# Fitting a helical minibinder to a CdiI immunity protein

A surface that mixes oily and charged side chains poses a double problem: a binder must cover the nonpolar groups while leaving each nearby charge either a partner or access to water. This site is such a surface, with leucine, isoleucine and tryptophan set among acidic and basic residues, mostly on helices. It belongs to a CdiI immunity protein domain-containing protein from Chlorobiales.

The target sequence is: MPEPNPAFYCSKGITIDEIVRIYHKYCLDLNDPEEIWIEGYDEFLEYRSDIELRKAELTNALQTIVRWCDEVVLRDGLKYIEEFGEGLYDDLYRQKRYPTSHWWWYLDRIKLGTLQAPDLSKSV

The starting design, a 63-residue minibinder, is: MSRSRYDLSEPERERVEEAVSLLKEADKNPEKASPEILKKLEEILYEVWKDEDLWDYFVELLQ

Here is the predicted structure of the unmutated complex.
Amino acid sequence: MPEPNPAFYCSKGITIDEIVRIYHKYCLDLNDPEEIWIEGYDEFLEYRSDIELRKAELTNALQTIVRWCDEVVLRDGLKYIEEFGEGLYDDLYRQKRYPTSHWWWYLDRIKLGTLQAPDLSKSV
Amino acid sequence: MSRSRYDLSEPERERVEEAVSLLKEADKNPEKASPEILKKLEEILYEVWKDEDLWDYFVELLQ
């Protein structure tokens, strides 16, 4: 079955620097549940997918920031999704929109061992 | 010139420079960073994120 080819969702008309700053904010908030229940934070997975689609625009500085944020998401992201992200991990929604290479959409499968975790030490 | 580009105090600049140094070291050797260093880095990154002037300087230094 071919992997879906996601389109831009949240970042049209926004600089890559600003998208990375937004993703960074969501990642910092993962450790502060009082801050992350506020509306709009369930979109961090979509911002990360937008970053991937626009990865050619990343400077080395922005790549370094994204790698650090990705480590936070890999460590703490599933807890957030299970607590606040109702519907984001619905297979009817995600499997038609996001390939398994967008591993941040599939943290549950990584936890179960049915999808291999990314090797963030070898980032792009 | 009598002020920094971002009008940052010297302690603010030093804080951002520390964040850059720690982040670069953690990025080079993620498996070797101690838990204390990682916690310190997360705290500094939160401070840097909260202030657009600190964020801009942080990104500039990472270039």

All structures and outcomes here are predicted by computation, and none has been checked by experiment. Each variant is built from and compared with the parent, meaning the best design so far.

## 1. E52K

Is the E52K variant likely to gain or lose affinity for the target? It is predicted to gain a great deal. Glu52, on the binder's third helix, only grazes target Arg21, whereas Lys52 rests against it. Elsewhere, binder Tyr46 gains a hydrogen bond to the backbone of target Asp29.

Lysine beside arginine is hardly an obvious match, so the direct contact explains little. One possibility is that a positive charge suits the nearby target Asp17 and Glu18 better than a negative one. This variant becomes the parent.

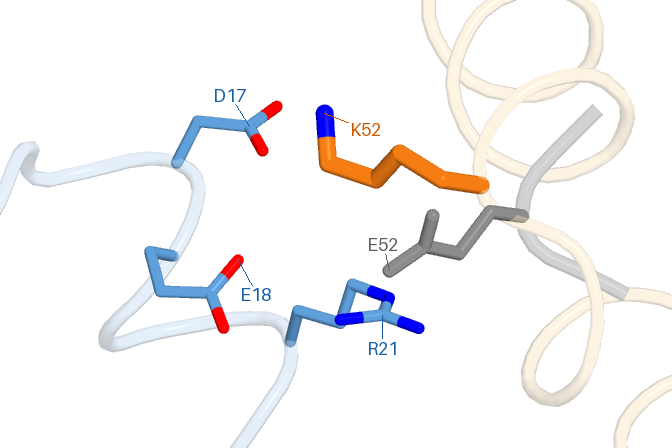
E52K is shown with the old side chain in gray, the new one in orange, and target Asp17, Glu18 and Arg21 in blue. The close-ups each come from a single predicted structure, whose polar contacts are dashed; the description keeps to bonds found in a majority of the models.

## 2. Q63N

Does the Q63N variant bind more tightly than the parent? No, predicted binding is essentially unchanged. The binder's last residue, Gln63, brushes target Thr59 and Ala61, and the shorter Asn63 settles against Ala61. Trading one amide for another at the end of the chain probably changes too little to matter. The parent keeps Gln63.

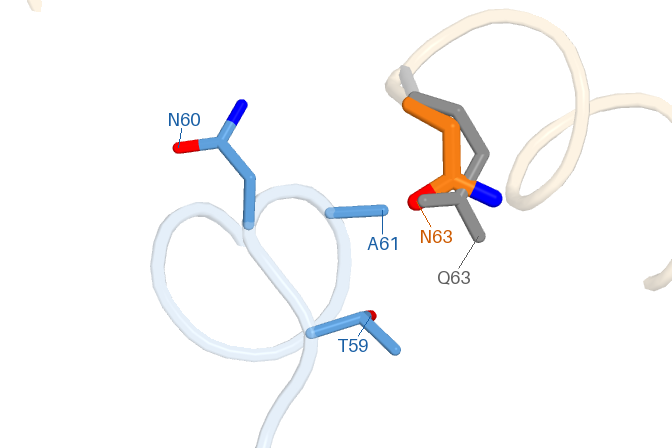
Q63N is shown with target Thr59, Asn60 and Ala61.

## 3. Y46L+V59T

After Y46L+V59T, does the binder attach better than before? No, it is predicted to attach less well. Tyr46, on the binder's second helix, lies against target Lys25 and Leu28 and hydrogen-bonds to the backbone of Leu28 and Asp29, as well as to the Asp29 side chain. Leu46 keeps only the packing against Leu28. On the third helix, Thr59 grazes target Asp17, Ala61, Leu62 and Ile65, just as Val59 does.

The lost hydrogen bonds are a tempting explanation, but threonine also brings a hydroxyl near nonpolar groups. Either substitution could be responsible, and neither is kept.

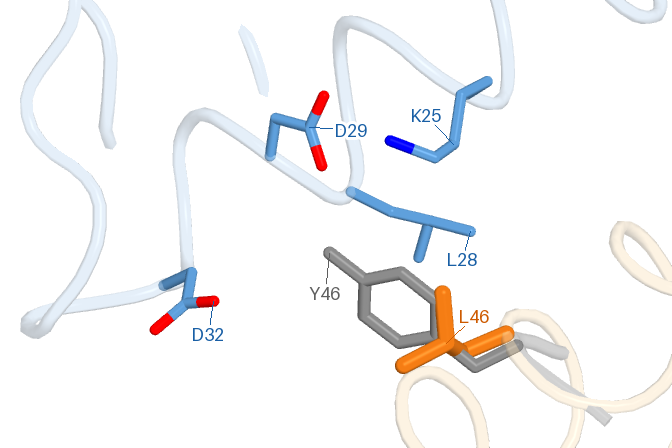
Y46L is shown with target Lys25, Leu28, Asp29 and Asp32.

## 4. L62F

Is the L62F variant a stronger binder than the parent? No, it is predicted to be far weaker. Binder Leu62, near the end of the third helix, nestles against target Ala61 and Ile65. With phenylalanine there, the binder can no longer be placed reliably on the target. Both residues are hydrophobic, so the likely trouble is the size and shape of the rigid ring. Leu62 stays.

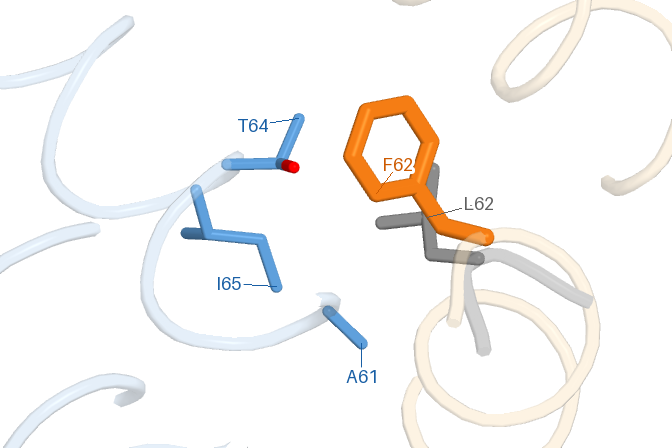
L62F is shown with target Ala61, Thr64 and Ile65, with the variant laid onto the parent's pose.

## 5. L45K

Would L45K hurt how the binder sticks to the target? Yes, it is predicted to hurt badly. Leu45, on the binder's second helix, sits against target His24, Leu28 and Trp68. The lysine variant yields no trustworthy bound arrangement, so its contacts are unknown. A reasonable inference is that a charge among these rings and aliphatic groups would lose water without adequate compensation. The parent keeps Leu45.

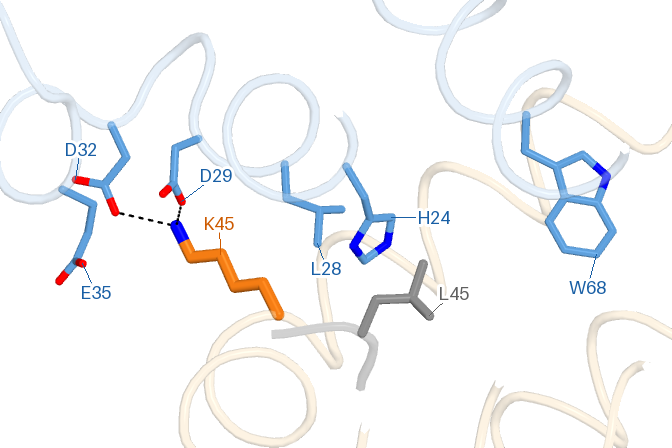
L45K is shown with target His24, Leu28, Asp29, Asp32, Glu35 and Trp68.

## 6. Y46E

Is Y46E likely to raise or lower affinity? Likely neither, as predicted affinity holds. Binder Glu46 still leans on target Leu28, but it gives up the tyrosine's hydrogen bonds and its contact with target Lys25, and it brings a negative charge close to target Asp29.

This tolerance suggests that those hydrogen bonds add little overall, perhaps because water can replace them. It also shifts suspicion in the third variant toward V59T, without proving the case. The parent is unchanged.

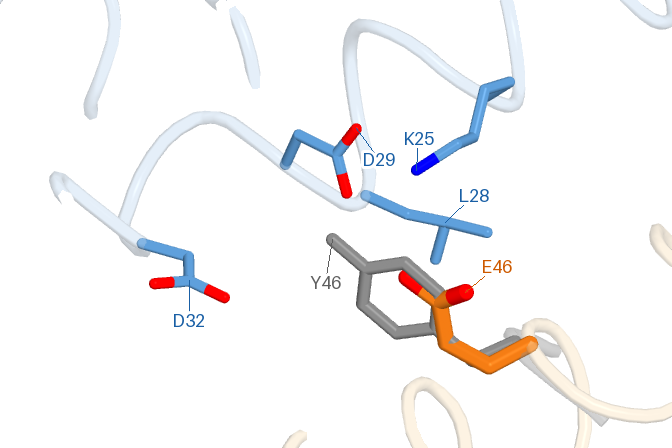
Y46E is shown with target Lys25, Leu28, Asp29 and Asp32.

## 7. Y46R+L62E

Does the Y46R+L62E variant hold the target more tightly than the parent does? No, modelled binding is far weaker. In the parent, binder Tyr46 meets target Lys25, Leu28 and Asp29, while binder Leu62 covers target Ala61 and Ile65. The variant has no dependable docked structure to compare.

A carboxylate facing that nonpolar patch is a plausible cause, given the earlier sensitivity of position 62, but the arginine's share cannot be separated out. Both substitutions are dropped.

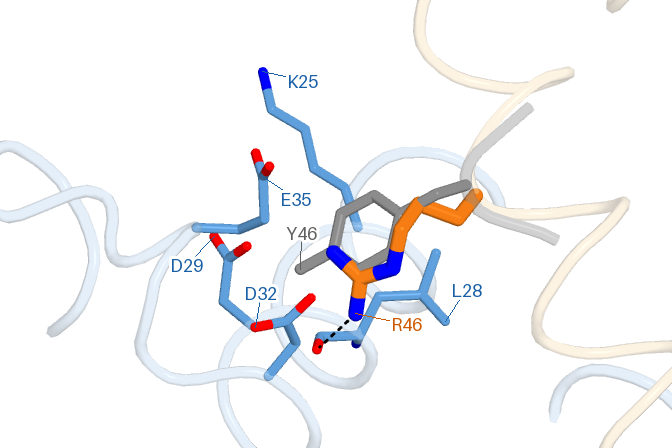
Y46R is shown with target Lys25, Leu28, Asp29, Asp32 and Glu35.

## 8. A26M

With A26M, does the binder attach any better? No, it is expected to attach about as before. Ala26, on the binder's first helix, just reaches target Trp68, and Met26 finds no lasting contact with the target. The extra hydrophobic surface apparently has nothing to cover, and the parent keeps Ala26.

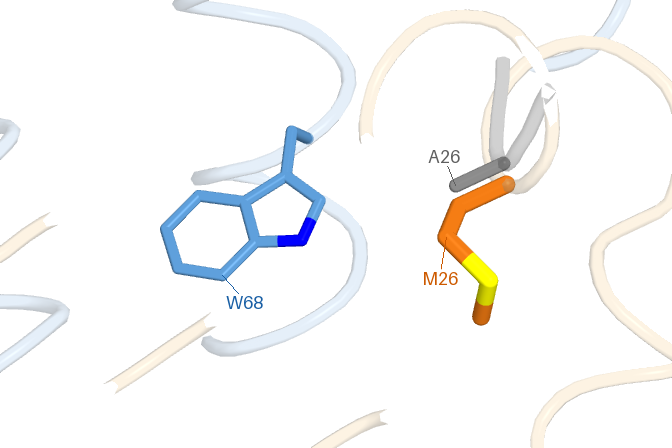
A26M is shown with target Trp68.

## 9. W49N

Is the W49N variant a stronger binder than the parent? Yes, it is predicted to be stronger. Trp49, on the binder's second helix, lies against target Arg21 and Lys25 and shares backbone-mediated hydrogen bonds with Arg21. Asn49 preserves those bonds, adds one to target His24, and packs against target Lys25 and Leu28.

A small amide may suit this partly polar spot better than a bulky indole, since it can pair with the histidine. W49N joins E52K in the parent.

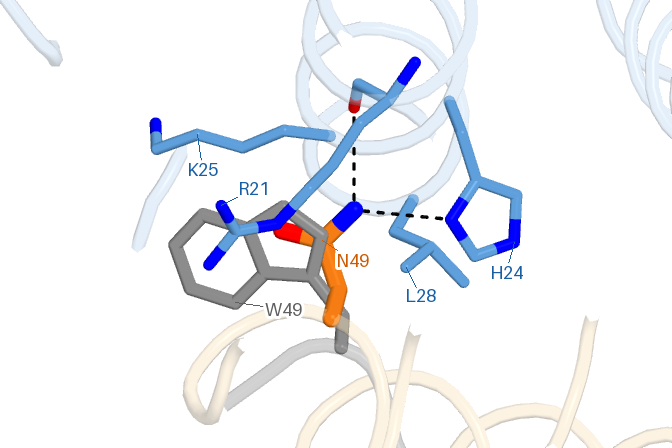
W49N is shown with target Arg21, His24, Lys25 and Leu28.

## 10. V59S

Would V59S harm the binder's grip? Yes, the predicted harm is large. In the current parent, binder Val59 rests on the target's Leu62. Ser59 instead contacts target Asp17 and hydrogen-bonds to it.

The changes spread. Binder Asp27 gains a hydrogen bond to target Thr64, and binder Lys52 a salt bridge with target Glu18. Meanwhile binder Glu42 and Tyr46 lose hydrogen bonds to target Asn31 and Asp29, respectively, and binder Trp55 leaves target Val20. The new polar links apparently cannot repay these losses, which suggests that valine's nonpolar contact helps seat the third helix. Val59 stays.

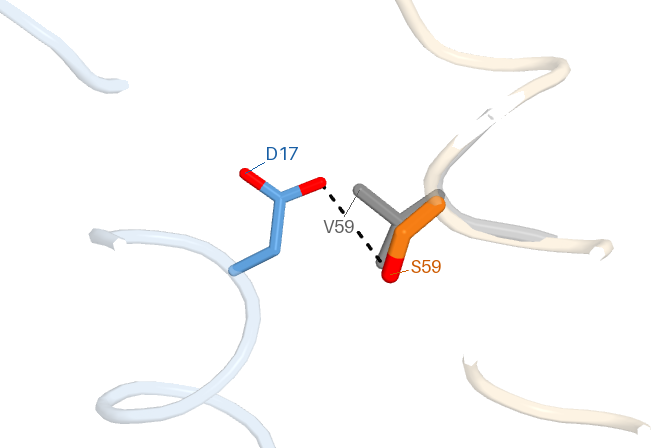
V59S is shown with target Asp17, with the old binder laid onto the new pose.

## 11. L45M+L62K

Is the L45M+L62K variant likely to gain or lose affinity? It is predicted to lose a great deal. The parent's Leu45 fits against target His24, Leu28 and Trp68, and its Leu62 against target Ala61 and Ile65. With both replaced, no convincing complex emerges.

Methionine is chemically the milder change, while lysine puts a charge at a nonpolar contact. That makes L62K the likelier cause, although L45M is not thereby shown to be harmless. Neither is carried forward.

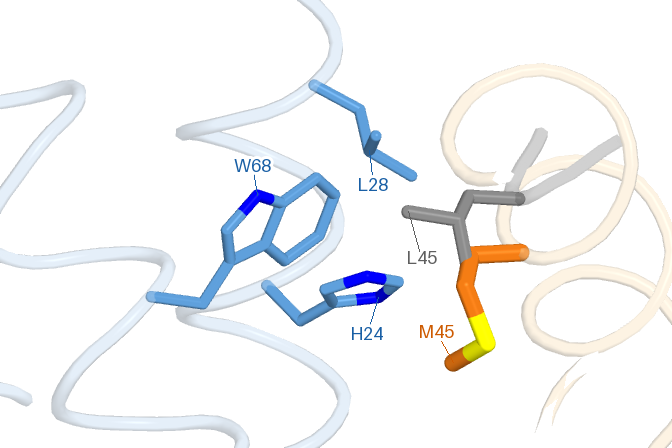
L45M is shown with target His24, Leu28 and Trp68.

## 12. A26D+Y46V

After A26D+Y46V, does the binder attach better than before? Yes, it is predicted to attach better. Binder Ala26 has no steady partner in this parent, and Asp26 sits near the similarly charged target Glu71. Binder Val46 retains the contact with target Leu28 but loses the tyrosine's hydrogen bonds to Leu28 and Asp29.

These contacts do not explain the gain, and neither substitution can take the credit alone. Both enter the parent, alongside E52K and W49N.

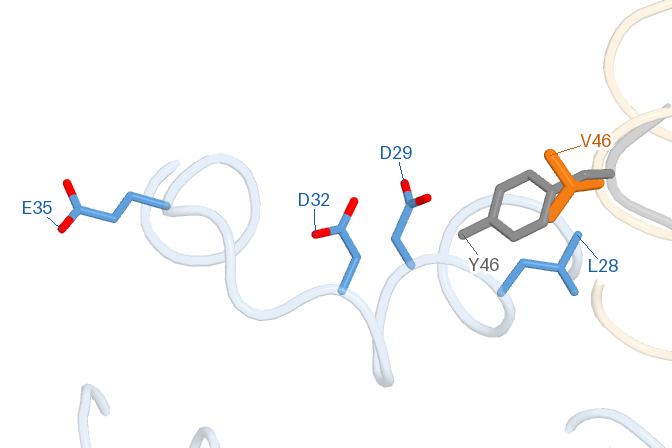
Y46V is shown with target Leu28, Asp29, Asp32 and Glu35.

## 13. D27S+Q63N

Does the D27S+Q63N variant bind more tightly than the parent? No, predicted binding is weaker. Asp27, on the binder's first helix, touches target Thr64 and forms a salt bridge with target Arg67. Ser27 loses both and merely skims target Val124, and binder Leu23 also parts from Thr64. Binder Asn63, like Gln63, only brushes target Thr59 and Ala61.

The contacts point toward D27S, though a paired change cannot settle the matter. The parent stays as it is.

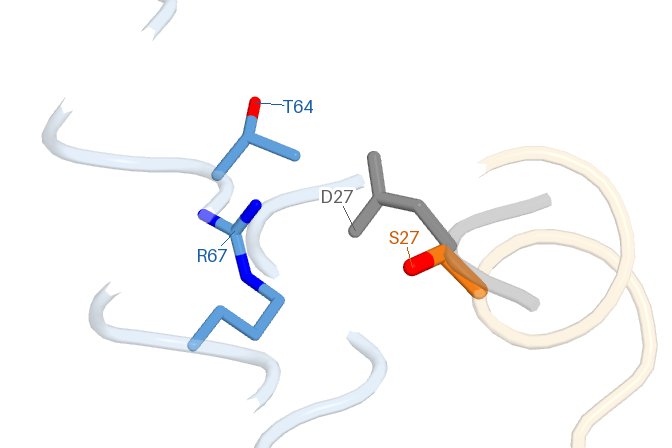
D27S is shown with target Thr64 and Arg67.

## 14. D27S

Is the variant with D27S alone a stronger binder than the parent? No, it is computed to be weaker. Binder Ser27 makes no consistent target contact. The salt bridge to target Arg67 again disappears, as does the packing of binder Asp27 and Leu23 against target Thr64.

D27S is therefore enough to cause a predicted loss, probably because the charge pair helps hold the first helix against the target. Asp27 is retained.

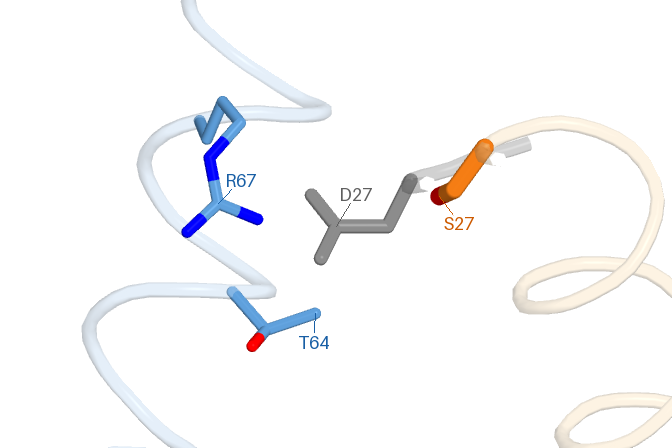
The single substitution D27S is shown with target Thr64 and Arg67.

## 15. R5K

Would R5K hurt how the binder sticks? No, it is predicted to have no real effect. Position 5 lies in a binder loop, where neither arginine nor lysine keeps contact with the target. The positive charge is also preserved, so there is little reason for a change. The parent keeps Arg5.

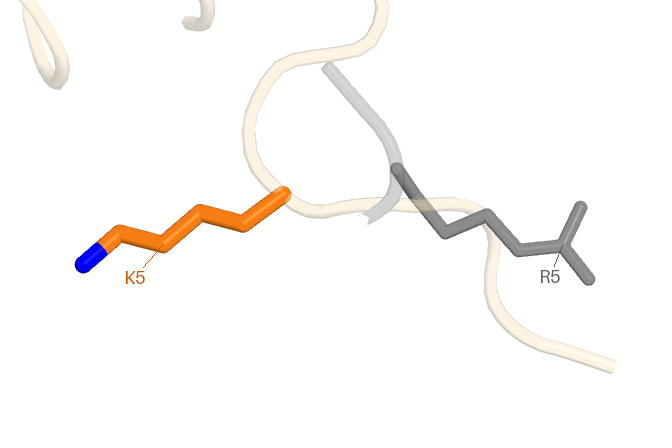
R5K is shown with no target residue close enough to be drawn.

## 16. E42D

Is E42D likely to raise or lower affinity? It is predicted to lower it. Glu42, on the binder's second helix, hydrogen-bonds to target Asn31 and lies against target Trp68, despite the like charge of target Asp76 nearby. Asp42 keeps only the hydrogen bond. Glutamate's extra methylene probably supplies the reach needed to touch the tryptophan, and Glu42 stays.

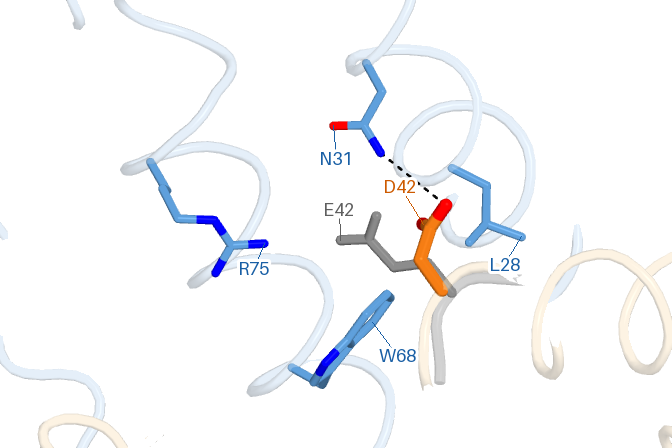
E42D is shown with target Leu28, Asn31, Trp68 and Arg75.

## What this target wants from a binder

The best design overall carries A26D+Y46V+W49N+E52K. It is predicted to bind far better than the starting design, and its interface is modelled with confidence.

Its sequence is: MSRSRYDLSEPERERVEEAVSLLKEDDKNPEKASPEILKKLEEILVEVNKDKDLWDYFVELLQ

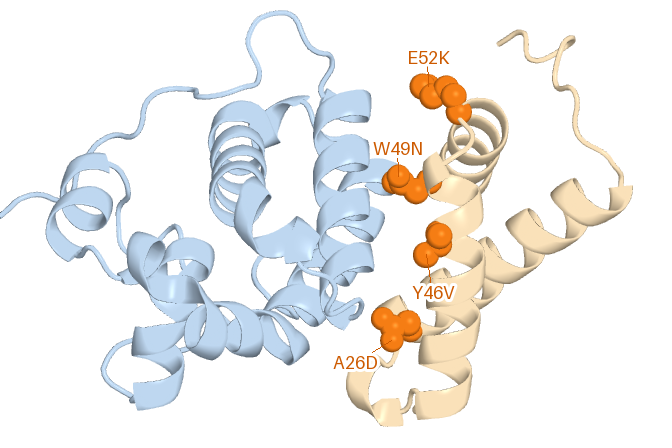
The final complex is shown with the target in pale blue, the binder in pale orange, and the side chains that differ from the start as orange spheres.

The predictions favor closely fitting aliphatic side chains: binder Leu45 against target His24, Leu28 and Trp68, binder Val59 against target Leu62, and binder Leu62 against target Ala61 and Ile65. Binder Leu23 and Leu41 also cover target Trp68, and binder Trp55 and Phe58 cover target Ile65, though no variant probes these positions.

Around this nonpolar core, they favor binder Asp27 to pair with target Arg67, Glu42 to reach target Asn31 and Trp68, Asn49 to hydrogen-bond with target His24, and lysine over glutamate at position 52. Binder position 46 can do without tyrosine, although valine's advantage is seen only together with Asp26. Conservative substitutions near the binder's ends make little difference.

The predictions argue against lysine at binder position 45, a bulky ring or probably any charge at 62, serine at 27 or 59, and a shorter acid at 42. On this surface, they favor adding polar contacts where the core's nonpolar packing stays intact.